# Tuning a nanobody against SSL2

The starting design was a nanobody (VHH) with no settled position on its target, Protein STRICTOSIDINE SYNTHASE-LIKE 2 (SSL2) from Arabidopsis thaliana. Every structure and binding effect described here is a prediction model's plausible estimate, and none was measured.

Target sequence: EGPKHGGESMLTVQIPDFRLIPTTGALGPESFVFDFFGDGPYTGLSDGRIVKWLANESRWIDFAVTTSAREGCEGPHEHQRTEHVCGRPLGLAFDKSTGDLYIADAYMGLLKVGPTGGVATQVLPRELNEALRFTNSLDINPRTGVVYFTDSSSVYQRRNYIGAMMSGDKTGRLMKYDNTKQVTTLLSNLAFVNGVALSQNGDYLLVVETAMCRILRYWLNETSVKSQSHDNYEIFAEGLPGFPDNIKRSPRGGFWVGLNTKHSKLTKFAMSNAWLGRAALGLPVDWMKVHSVWARYNGNGMAVRLSEDSGVILEVFEGKNENKWISISEVEEKDGTLWVGSVNTPFAGMYKI

Starting nanobody: QVQLVETGGGLVQPGGSLRLSCTASGFTFDDYAMNWVRQAPGKGLEWLSGISGSGGETSYADSVKGRFTISRDNAKNTLYLQMNSLQPDDTAVYFCAKDSYYDFWSGYLDYWGQGTQVTVSS

Structure prediction before any mutation:
């Protein structure tokens, strides 16, 4: 590009709002990562595939799968019904020293695959990996190779996430996996723990608690215990206008947080009275389908960029009318472009800023 | 305009050594980390090593630790890769790449040289 504007066909960003990029054959490009060469993004889909965007060819290519048994996984069907056998990759992060892609798959646990793609394999020993009921998100310290990851609930799998939201469940955990090949729990008793992001300097993690509409900051400072308690965390942001999902650092400073849907007085009341949620879960009602139908007609996804220092909202991303999002899981910002994801759309969004 | 020019490639026998150089222009060299990357025939890109803007911090991919040494001379705007104990599977095109950050851990590779061929065979 030259310094001029307005005339460039590939930049014809005279469509100021968005460009929707279909994810052929599957739904839910809900998180994005670029490799250290700047290529991508890579995203996980509803059929267990991980695909890579080829910008120069304007198309996705298959990169990896999270299970070797692929019969019945791809093609037209209700992918929600097959996620638990086909896999559902939710979180992605690269390890620079090996080029490996690490994957938080909701059902298959913590996995990795080499830089040429293929079938991902378990990182943890089988027993430890099988204890992960709802592996959601991860980030990797590029200097140390330490993998930080979340298990949203030890009771509810992703296919039953409404239970994690409604029951008062607090079995979520933030964990790490390091060069000692051991899994260490950093925080427990979290309410639907979701996204995790490492700070620029590696001195803290931000951790999303979806069910509490808040974000915690966990300090990684090994040289001091701010209190002699094991609670080495503080509230970073609370009172968010919707249910937060993934969190990603912005190159402009701060953190983007996807908010799946705005909450209402009714949802806040239900969340504050877990016994009502538990009673409702006891009814012979498919609450996932009820929520799915409701969200399709009333969805109001948004994303916010939070200040690194104070956690206050600096910027809001929210579509209107024909570019309104039913839900937003993540915003990944790179080179003046926002890549916007959702758990249930057949497309990714690409917005210039 | 950023330019990176690699030199020093060639044919070498197994066990041999080569020293690659990369001359940089068009940006403030010591403000940015620098990296070496290679691409073997029919393979994807492989990050090999990074060095911070000052040269004070370096790191290496497992495949080359102990055999390759990255260095830079900021006065000459030149990045180096000393490659020892070369084996046939080190045959590749070697690229010099500028990082977008001072620190090679947090950025991505925004500018690349055209590459220099290294062939290790008897």
């Amino acid at each position: 590009e030259g310094p001029k504007h307005g005339g460039e066909s590939m930049l014809t960003v005279q469509i100021p709002d968005f460009r929707l990029i279909p994810t052929t054959g599957a739904l839910g490009p809900e998180s994005f990562v670029f490799d250290f060469f700047g290529d991508g993004p890579y995203t996980g889909l509803s059929d267990g595939r991980i695909v890579k965007w080829l910008a120069n060819e304007s198309r996705w290519i298959d990169f990896a799968v999270t299970t070797s048994a692929r019969e019945g996984c791809e093609g037209p069907h209700e992918h929600q019904r097959t996620e638990h056998v086909c896999g559902r990759p939710l979180g992605l992060a690269f390890d620079k020293s090996t080029g490996d892609l690490y994957i938080a798959d909701a059902y298959m646990g913590l996995l990795k695959v080499g830089p040429t793609g293929g079938v991902a394999t378990q990182v943890l020993p089988r027993e430890l990996n099988e204890a992960l009921r709802f592996t959601n998100s991860l980030d990797i310290n590029p200097r140390t190779g330490v993998v930080y990851f979340t298990d949203s609930s030890s009771v509810y799998q992703r296919r039953n996430y409404i239970g994690a939201m409604m029951s008062g469940d607090k079995t979520g955990r933030l964990m790490k996996y390091d060069n000692t090949k051991q899994v260490t729990t950093l925080l427990s008793n979290l309410a639907f723990v979701n996204g995790v992001a490492l700070s620029q300097n590696g001195d803290y993690l931000l951790v999303v608690e979806t069910a509490m509409c808040r974000i915690l900051r966990y300090w990684l400072n090994e040289t001091s215990v701010k209190s002699q308690s094991h609670d080495n965390y503080e509230i970073f942001a609370e009172g968010l206008p919707g249910f937060p999902d993934n969190i990603k650092r912005s190159p402009r400073g701060g953190f983007w947080v996807g908010l799946n849907t705005k909450h209402s007085k009714l949802t806040k009341f239900a969340m504050s009275n877990a016994w009502l949620g538990r009673a409702a879960l006891g009814l012979p009602v498919d609450w996932m389908k009820v929520h799915s139908v409701w969200a399709r007609y009333n969805g109001n996804g948004m994303a916010v960029r939070l200040s690194e220092d104070s956690g206050v909202i600096l910027e809001v991303f929210e579509g209107k009318n024909e570019n309104k999002w039913i839900s937003i899981s993540e915003v990944e910002e790179k080179d003046g472009t926002l890549w916007v994801g959702s758990v249930n759309t057949p497309f990714a969004g690409m917005y210039k800023i | 305009q950023v330019q990176l020019v690699e030199t020093g490639g060639g044919l070498v026998q197994p066990g041999g050594s080569l020293r690659l150089s990369c001359t940089a222009s068009g940006f403030t060299f010591d403000d940015y980390a620098m990296n070496w990357v290679r691409q073997a025939p029919g393979k994807g890109l492989e990050w090999l090593s990074g060095i911070s803007g000052s040269g004070g911090e370096t790191s290496y991919a497992d495949s080359v630790k102990g055999r390759f040494t990255i260095s830079r001379d900021n006065a000459k705007n030149t990045l180096y890769l000393q490659m020892n104990s070369l084996q046939p599977d080190d045959t590749a095109v070697y690229f010099c790449a500028k990082d977008s950050y001072y620190d090679f851990w947090s950025g991505y590779l925004d500018y690349w040289g055209q590459g220099t061929q290294v062939t290790v065979s008897s």

Residues are numbered sequentially along each chain, without an antibody numbering scheme. Each mutant was made from the best design so far, called the parent, and compared with it.

## 1. Positions 95 and 105

The first mutant changed the nanobody's framework phenylalanine 95 to tyrosine and tryptophan 105 to tyrosine in CDR3, the third binding loop. Neither old residue had a reliable target contact. The calculation rated mutant and parent equally poorly. No dependable pose emerged, and the mutations were dropped.

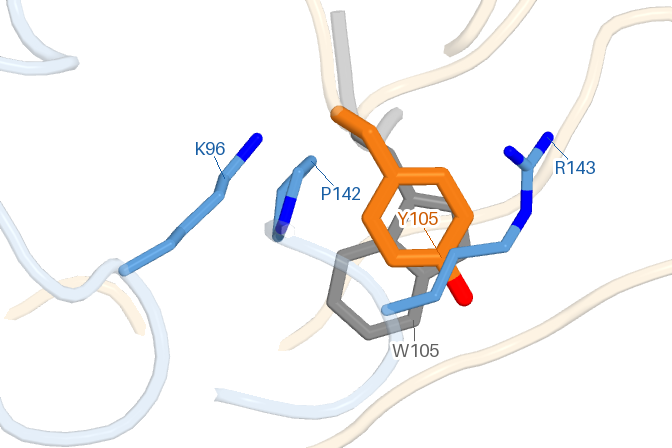
Tryptophan 105 to tyrosine with target Lys96, Pro142 and Arg143; close-ups show the old side chain in gray, the new in orange and target residues in blue. Here and below, any dashes link polar atoms that lie close in one sampled model; some don't hold up in repeat predictions, and the text doesn't count them.

## 2. Positions 56 and 57

In CDR2, which also lacked defined contacts, the mutations were glycine 56 to serine and glutamate 57 to aspartate. Predicted binding stayed just as poor. The nanobody's placement remained uncertain, and the parent was kept.

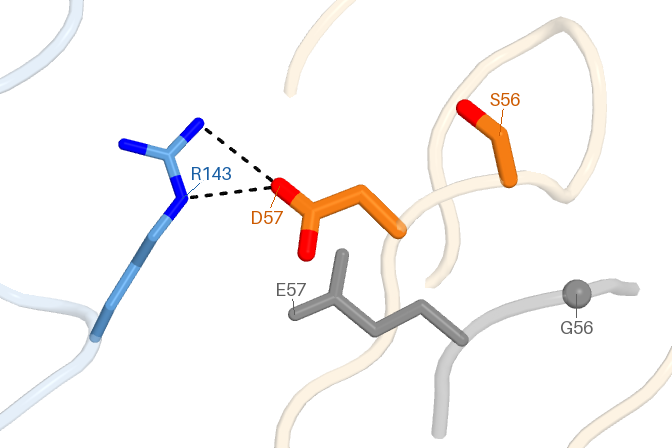
Glycine 56 to serine and glutamate 57 to aspartate, with target Arg143.

## 3. Positions 61, 105 and 106

This mutant combined framework alanine 61 to proline with tryptophan 105 to tyrosine and serine 106 to tryptophan, all at positions without established partners. It was neither favored nor disfavored by the calculation. Still without a clear docking site, it was set aside.

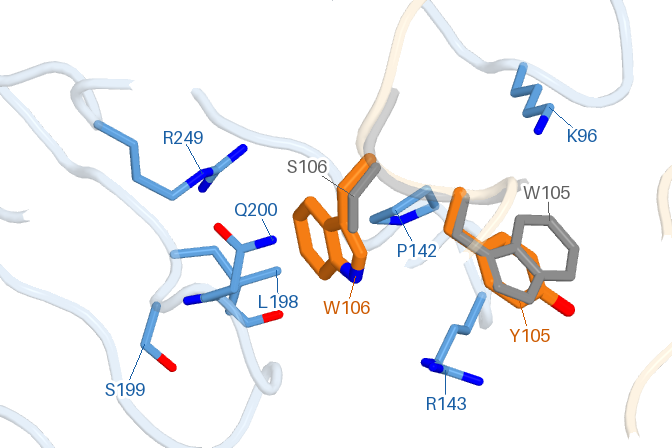
Tryptophan 105 to tyrosine and serine 106 to tryptophan, with target Pro142, Arg143, Gln200 and Arg249.

## 4. Positions 30, 31 and 57

Next came aspartate 30 to serine and aspartate 31 to serine in CDR1, plus glutamate 57 to serine. None of these acids had an assignable contact. Predicted binding was as poor as before. Removing their negative charge did not settle the pose, so the starting design remained the parent.

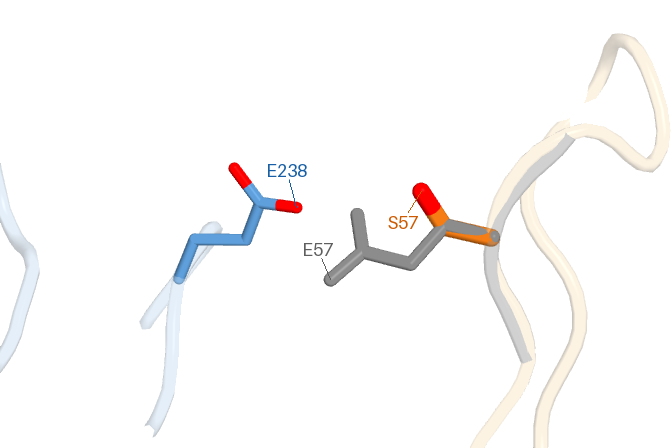
Glutamate 57 to serine with target Glu238, the parent overlaid on the mutant's pose.

## 5. Positions 99, 104 and 109

CDR3, still without defined partners, received aspartate 99 to glutamine, phenylalanine 104 to tryptophan and leucine 109 to isoleucine. The calculation strongly favored this mutant, which became the parent.

A definite pose appeared. The nanobody's Ile109 formed a backbone-to-backbone hydrogen bond with target Phe36 and rested against target Phe37. Its Trp104 lay against target Lys96, Pro142 and Arg143, with a backbone hydrogen bond to that lysine, which its Gln99 only grazed. Covering nonpolar loop surface while pairing backbones plausibly anchored CDR3, though no single mutation could be credited.

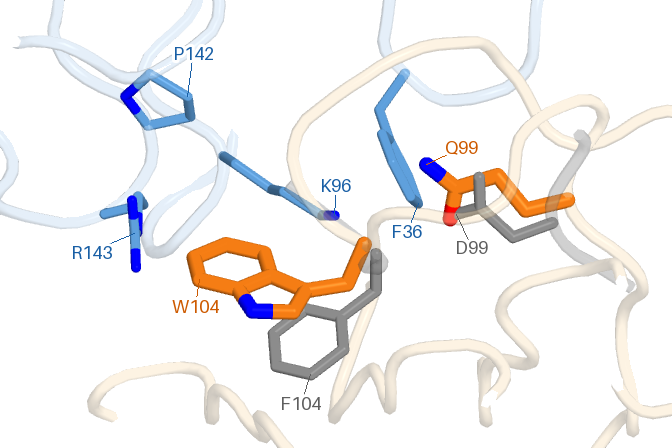
Aspartate 99 to glutamine and phenylalanine 104 to tryptophan, with target Phe36, Lys96, Pro142 and Arg143.

## 6. Position 109

Isoleucine 109 to methionine altered the residue holding target Phe36 and Phe37. Predicted binding was far weaker, and the parent stayed. The defined pose vanished, suggesting that hydrophobicity alone was insufficient. Isoleucine branches next to the backbone, unlike methionine or the original leucine, and may have steadied the chain for hydrogen bonding.

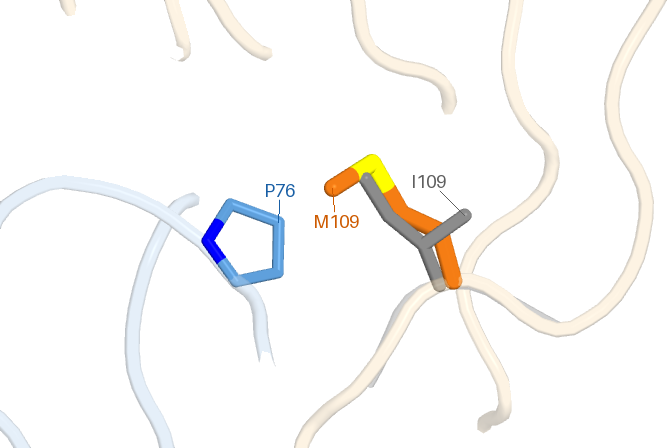
Isoleucine 109 to methionine with target Pro76, the parent overlaid on the mutant's pose.

## 7. Positions 104 and 105

The mutations were tryptophan 104 to glutamate and tryptophan 105 to glutamine. Both rings had covered target Pro142 and Arg143; the first residue also held target Lys96, and the second hydrogen-bonded to the backbone of target Gln200. The pair was predicted to destabilize the complex greatly and was discarded. The nanobody could no longer be placed reliably, perhaps because flexible polar chains could not replace both broad aromatic surfaces at once.

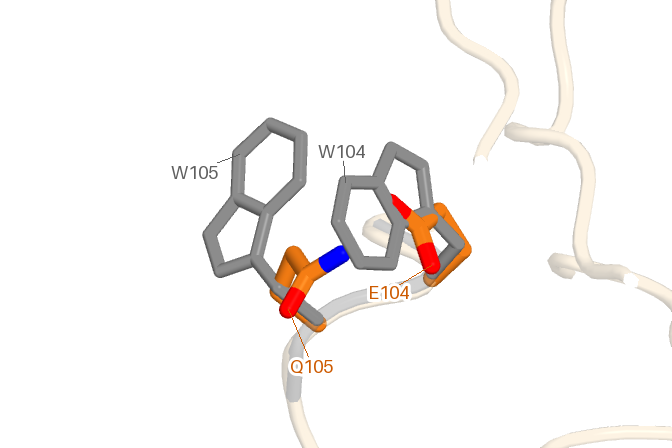
Tryptophan 104 to glutamate and tryptophan 105 to glutamine, the parent overlaid on the mutant's pose.

## 8. Position 105

Tryptophan 105 to tyrosine, alone, shrank the ring that met target Pro142, Arg143 and the Gln200 backbone. The calculation disfavored it, leaving the parent in place.

The tyrosine kept the proline and arginine contacts, hydrogen-bonded to the arginine and reached target Asn201. Despite some gains elsewhere, nanobody residues 105 and 106 lost their hydrogen bonds to target Gln200, and its Trp104 lost the backbone bond to target Lys96. Those losses may have outweighed the gains in this setting.

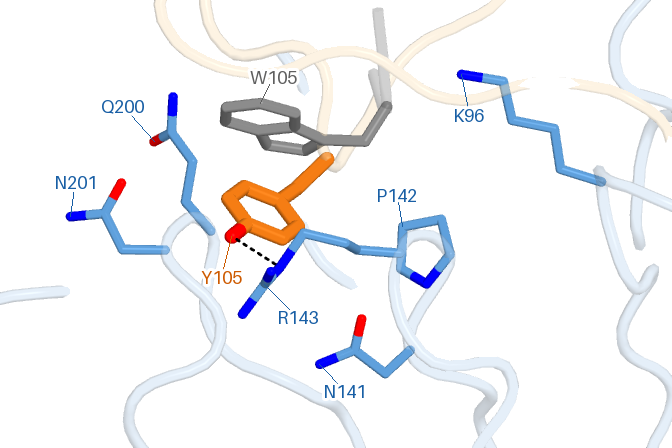
Tryptophan 105 to tyrosine, with target Pro142, Arg143, Gln200 and Asn201.

## 9. Positions 7, 59 and 105

Tryptophan 105 to tyrosine, beside target Pro142 and Arg143, was now joined by framework threonine 7 to serine and CDR2 serine 59 to tyrosine, at positions without lasting target contacts. Predicted binding was stronger, and all three were carried forward.

The nanobody's Tyr105 again met the proline and hydrogen-bonded to the arginine. This time both it and nearby Gly107 made backbone hydrogen bonds to target Lys96, hinting at a better-seated loop. Neither added mutation touched the target consistently, so the contacts did not explain how they reversed the outcome.

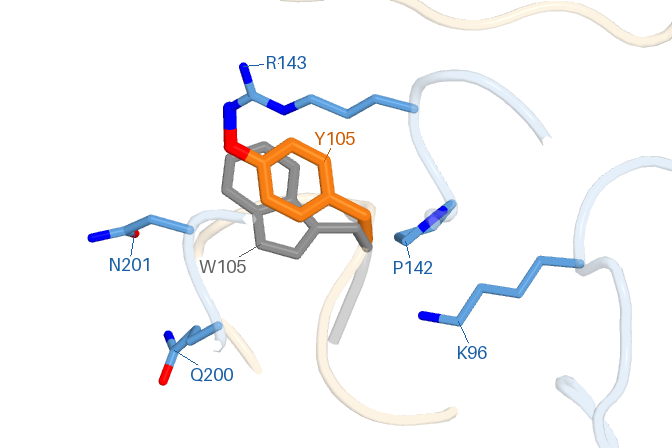
Tryptophan 105 to tyrosine, with target Lys96, Pro142 and Arg143.

## 10. Positions 59, 61 and 109

This mutant carried tyrosine 59 to threonine, alanine 61 to proline and isoleucine 109 to methionine. The tyrosine had no regular partner, the alanine brushed target Ser97, and the isoleucine gripped target Phe36 and Phe37. The combination was heavily disfavored by the calculation and dropped. The pose became uncertain, as with methionine alone, making that mutation the likeliest cause.

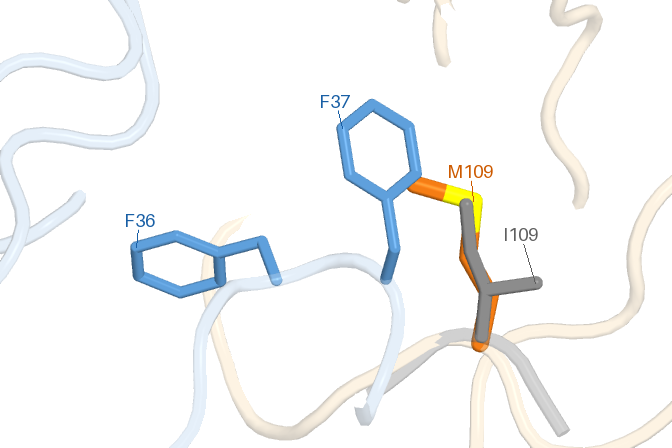
Isoleucine 109 to methionine, with target Phe36 and Phe37.

## 11. Positions 61, 104 and 106

Alanine 61 to proline, near target Ser97, accompanied tryptophan 104 to serine and serine 106 to tryptophan. The old tryptophan leaned on target Phe36 and Lys96, while the old serine skimmed target Lys96 and Gln200. Predicted binding was much weaker, so the parent stood.

The nanobody's new Trp106 reached target Pro142, Leu198, Ser199, Gln200 and Arg249. However, its Ser104 kept only a backbone bond to target Lys96, and its Tyr105 and Gly107 lost theirs. The new surface apparently did not compensate for a looser hold on that lysine.

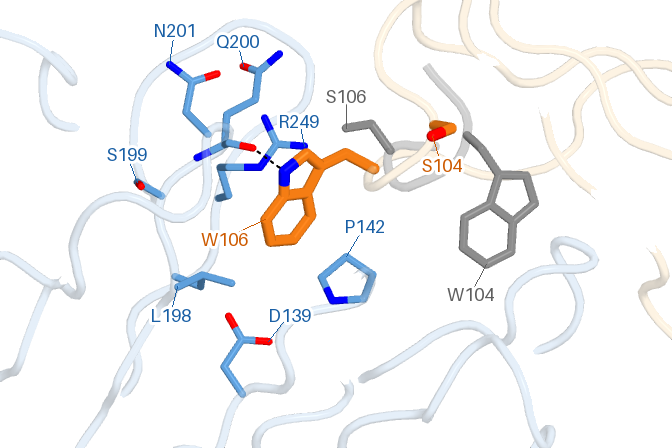
Tryptophan 104 to serine and serine 106 to tryptophan, with target Pro142, Leu198, Gln200 and Arg249.

## 12. Positions 50, 57, 61, 104 and 106

Alanine 61 to proline, tryptophan 104 to serine and serine 106 to tryptophan returned, alongside glycine 50 to glutamate and glutamate 57 to aspartate in CDR2. The glycine had no persistent contact, and the old glutamate just reached target Arg143. Together they were predicted to stabilize the complex, and this mutant became the parent.

The nanobody's Glu50 formed salt bridges with target Lys96 and Arg143. Its Trp106 nestled among target Pro142, Leu198, Gln200 and Arg249, hydrogen-bonding to the target backbone at Ser199 and Gln200. Its Asp57 and Ser104 made no lasting contact.

Only the CDR2 pair separated this mutant from the previous one. The new glutamate was the likelier contributor, since its charge could secure the lysine as CDR3 let go, but it was never tested alone.

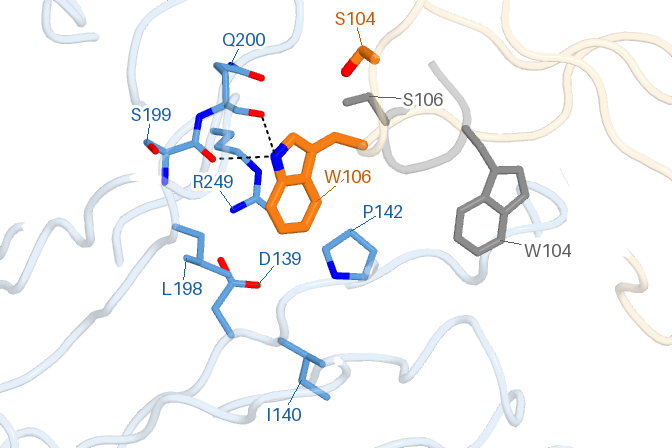
Tryptophan 104 to serine and serine 106 to tryptophan, with target Pro142, Leu198, Ser199, Gln200 and Arg249.

## 13. Positions 30 and 105

Aspartate 30 to serine was paired with tyrosine 105 to phenylalanine. The aspartate had no steady partner, while the tyrosine lay across target Pro142, Arg143, Asn201 and Gly202, hydrogen-bonding to the backbone of the last two. Predicted binding was essentially unchanged, and the parent was retained.

Phenylalanine lost those bonds but kept the packing, and nanobody Ser104 gained a hydrogen bond to target Gln200. The ring seemed to matter more than its hydroxyl.

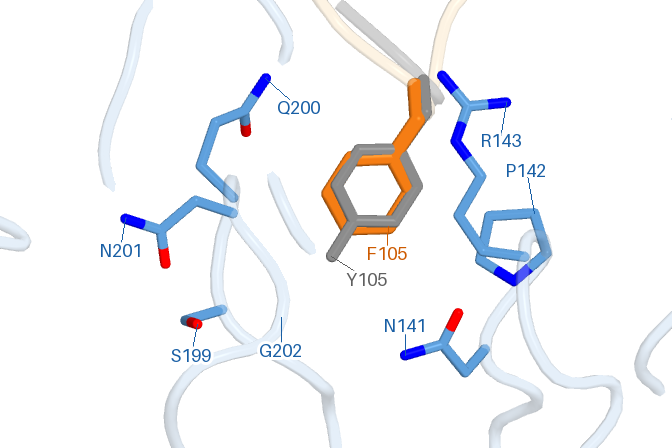
Tyrosine 105 to phenylalanine, with target Pro142, Arg143, Asn201 and Gly202.

## 14. Position 99

Glutamine 99 to glutamate put a charge on a side chain lying against target Phe36. Predicted binding was probably weaker, and the mutation was not kept. The glutamate preserved that contact and added a salt bridge to target Lys96, so the contacts offered no clear explanation. Burying another acid by a lysine already paired with nanobody Glu50 may have cost more than it returned.

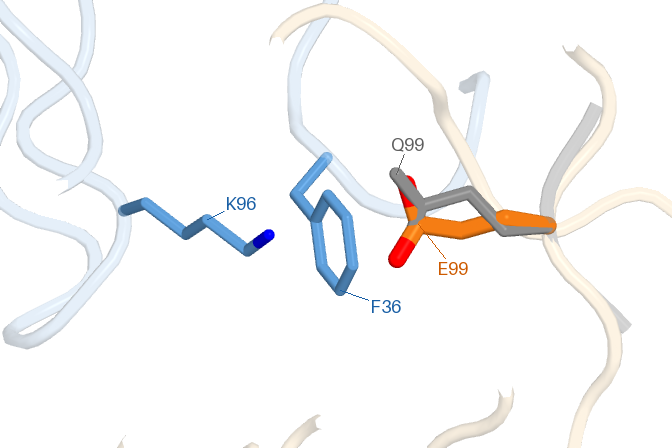
Glutamine 99 to glutamate, with target Phe36 and Lys96.

## 15. Position 106

Tryptophan 106 to tyrosine replaced the ring seated among target Pro142, Leu198, Gln200 and Arg249. It was predicted to destabilize the complex severely and was rejected.

Tyrosine touched target Gln200, Arg249 and Ser250 but lost the proline, the leucine and the backbone hydrogen bonds. Nanobody Glu50 also lost its salt bridge to target Arg143. This site probably suited tryptophan's larger ring and its NH donor.

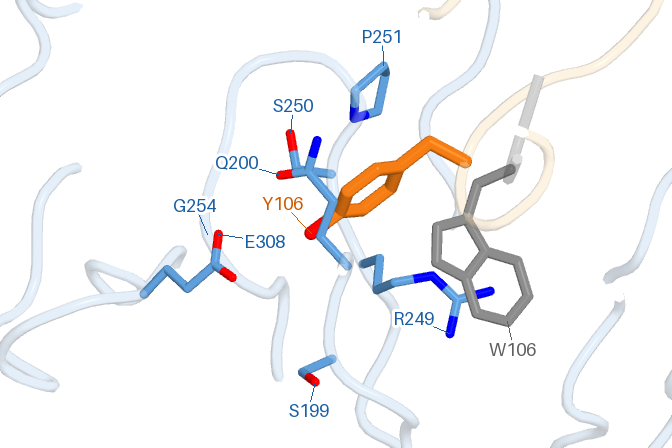
Tryptophan 106 to tyrosine, with target Ser199, Gln200, Arg249 and Ser250.

## The resulting design

Mutant 12 was the best overall, with far stronger predicted binding than the start and a moderately confident modelled interface.

Final nanobody: QVQLVESGGGLVQPGGSLRLSCTASGFTFDDYAMNWVRQAPGKGLEWLSEISGSGGDTYYPDSVKGRFTISRDNAKNTLYLQMNSLQPDDTAVYFCAKQSYYDSYWGYIDYWGQGTQVTVSS

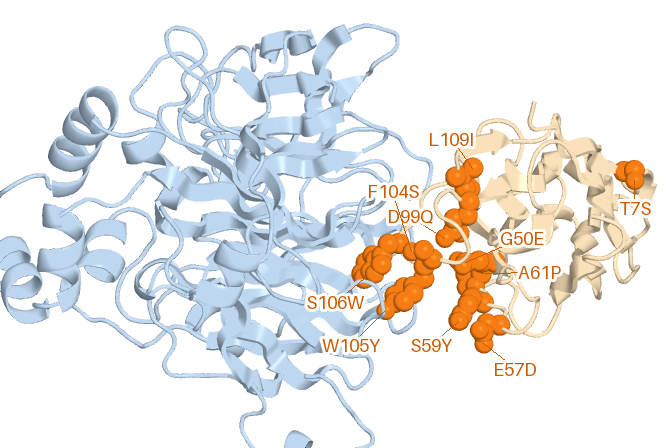
The whole final complex, with the target in pale blue, the nanobody in pale orange and side chains that differ from the start as orange spheres.

## What SSL2 wants from a binder

The predictions favored nonpolar cover for target Phe36 and Phe37. The nanobody supplied it through backbone-paired Ile109, helped by Tyr108 and framework Val37, Leu45, Trp47 and Trp112. They also favored an aromatic ring at binder position 105 over target Pro142 and Arg143, with tyrosine and phenylalanine about equal in the final setting. Tryptophan at binder position 106, reaching target Leu198 and the adjoining backbone, was favored in a combination that placed glutamate at binder position 50 between target Lys96 and Arg143.

On the binder, the calculations argued against methionine at 109, tyrosine at 106, making both 104 and 105 polar and nonaromatic, and probably an acid at 99. They also disfavored the combination that moved tryptophan from 104 to 106 without the accompanying CDR2 changes.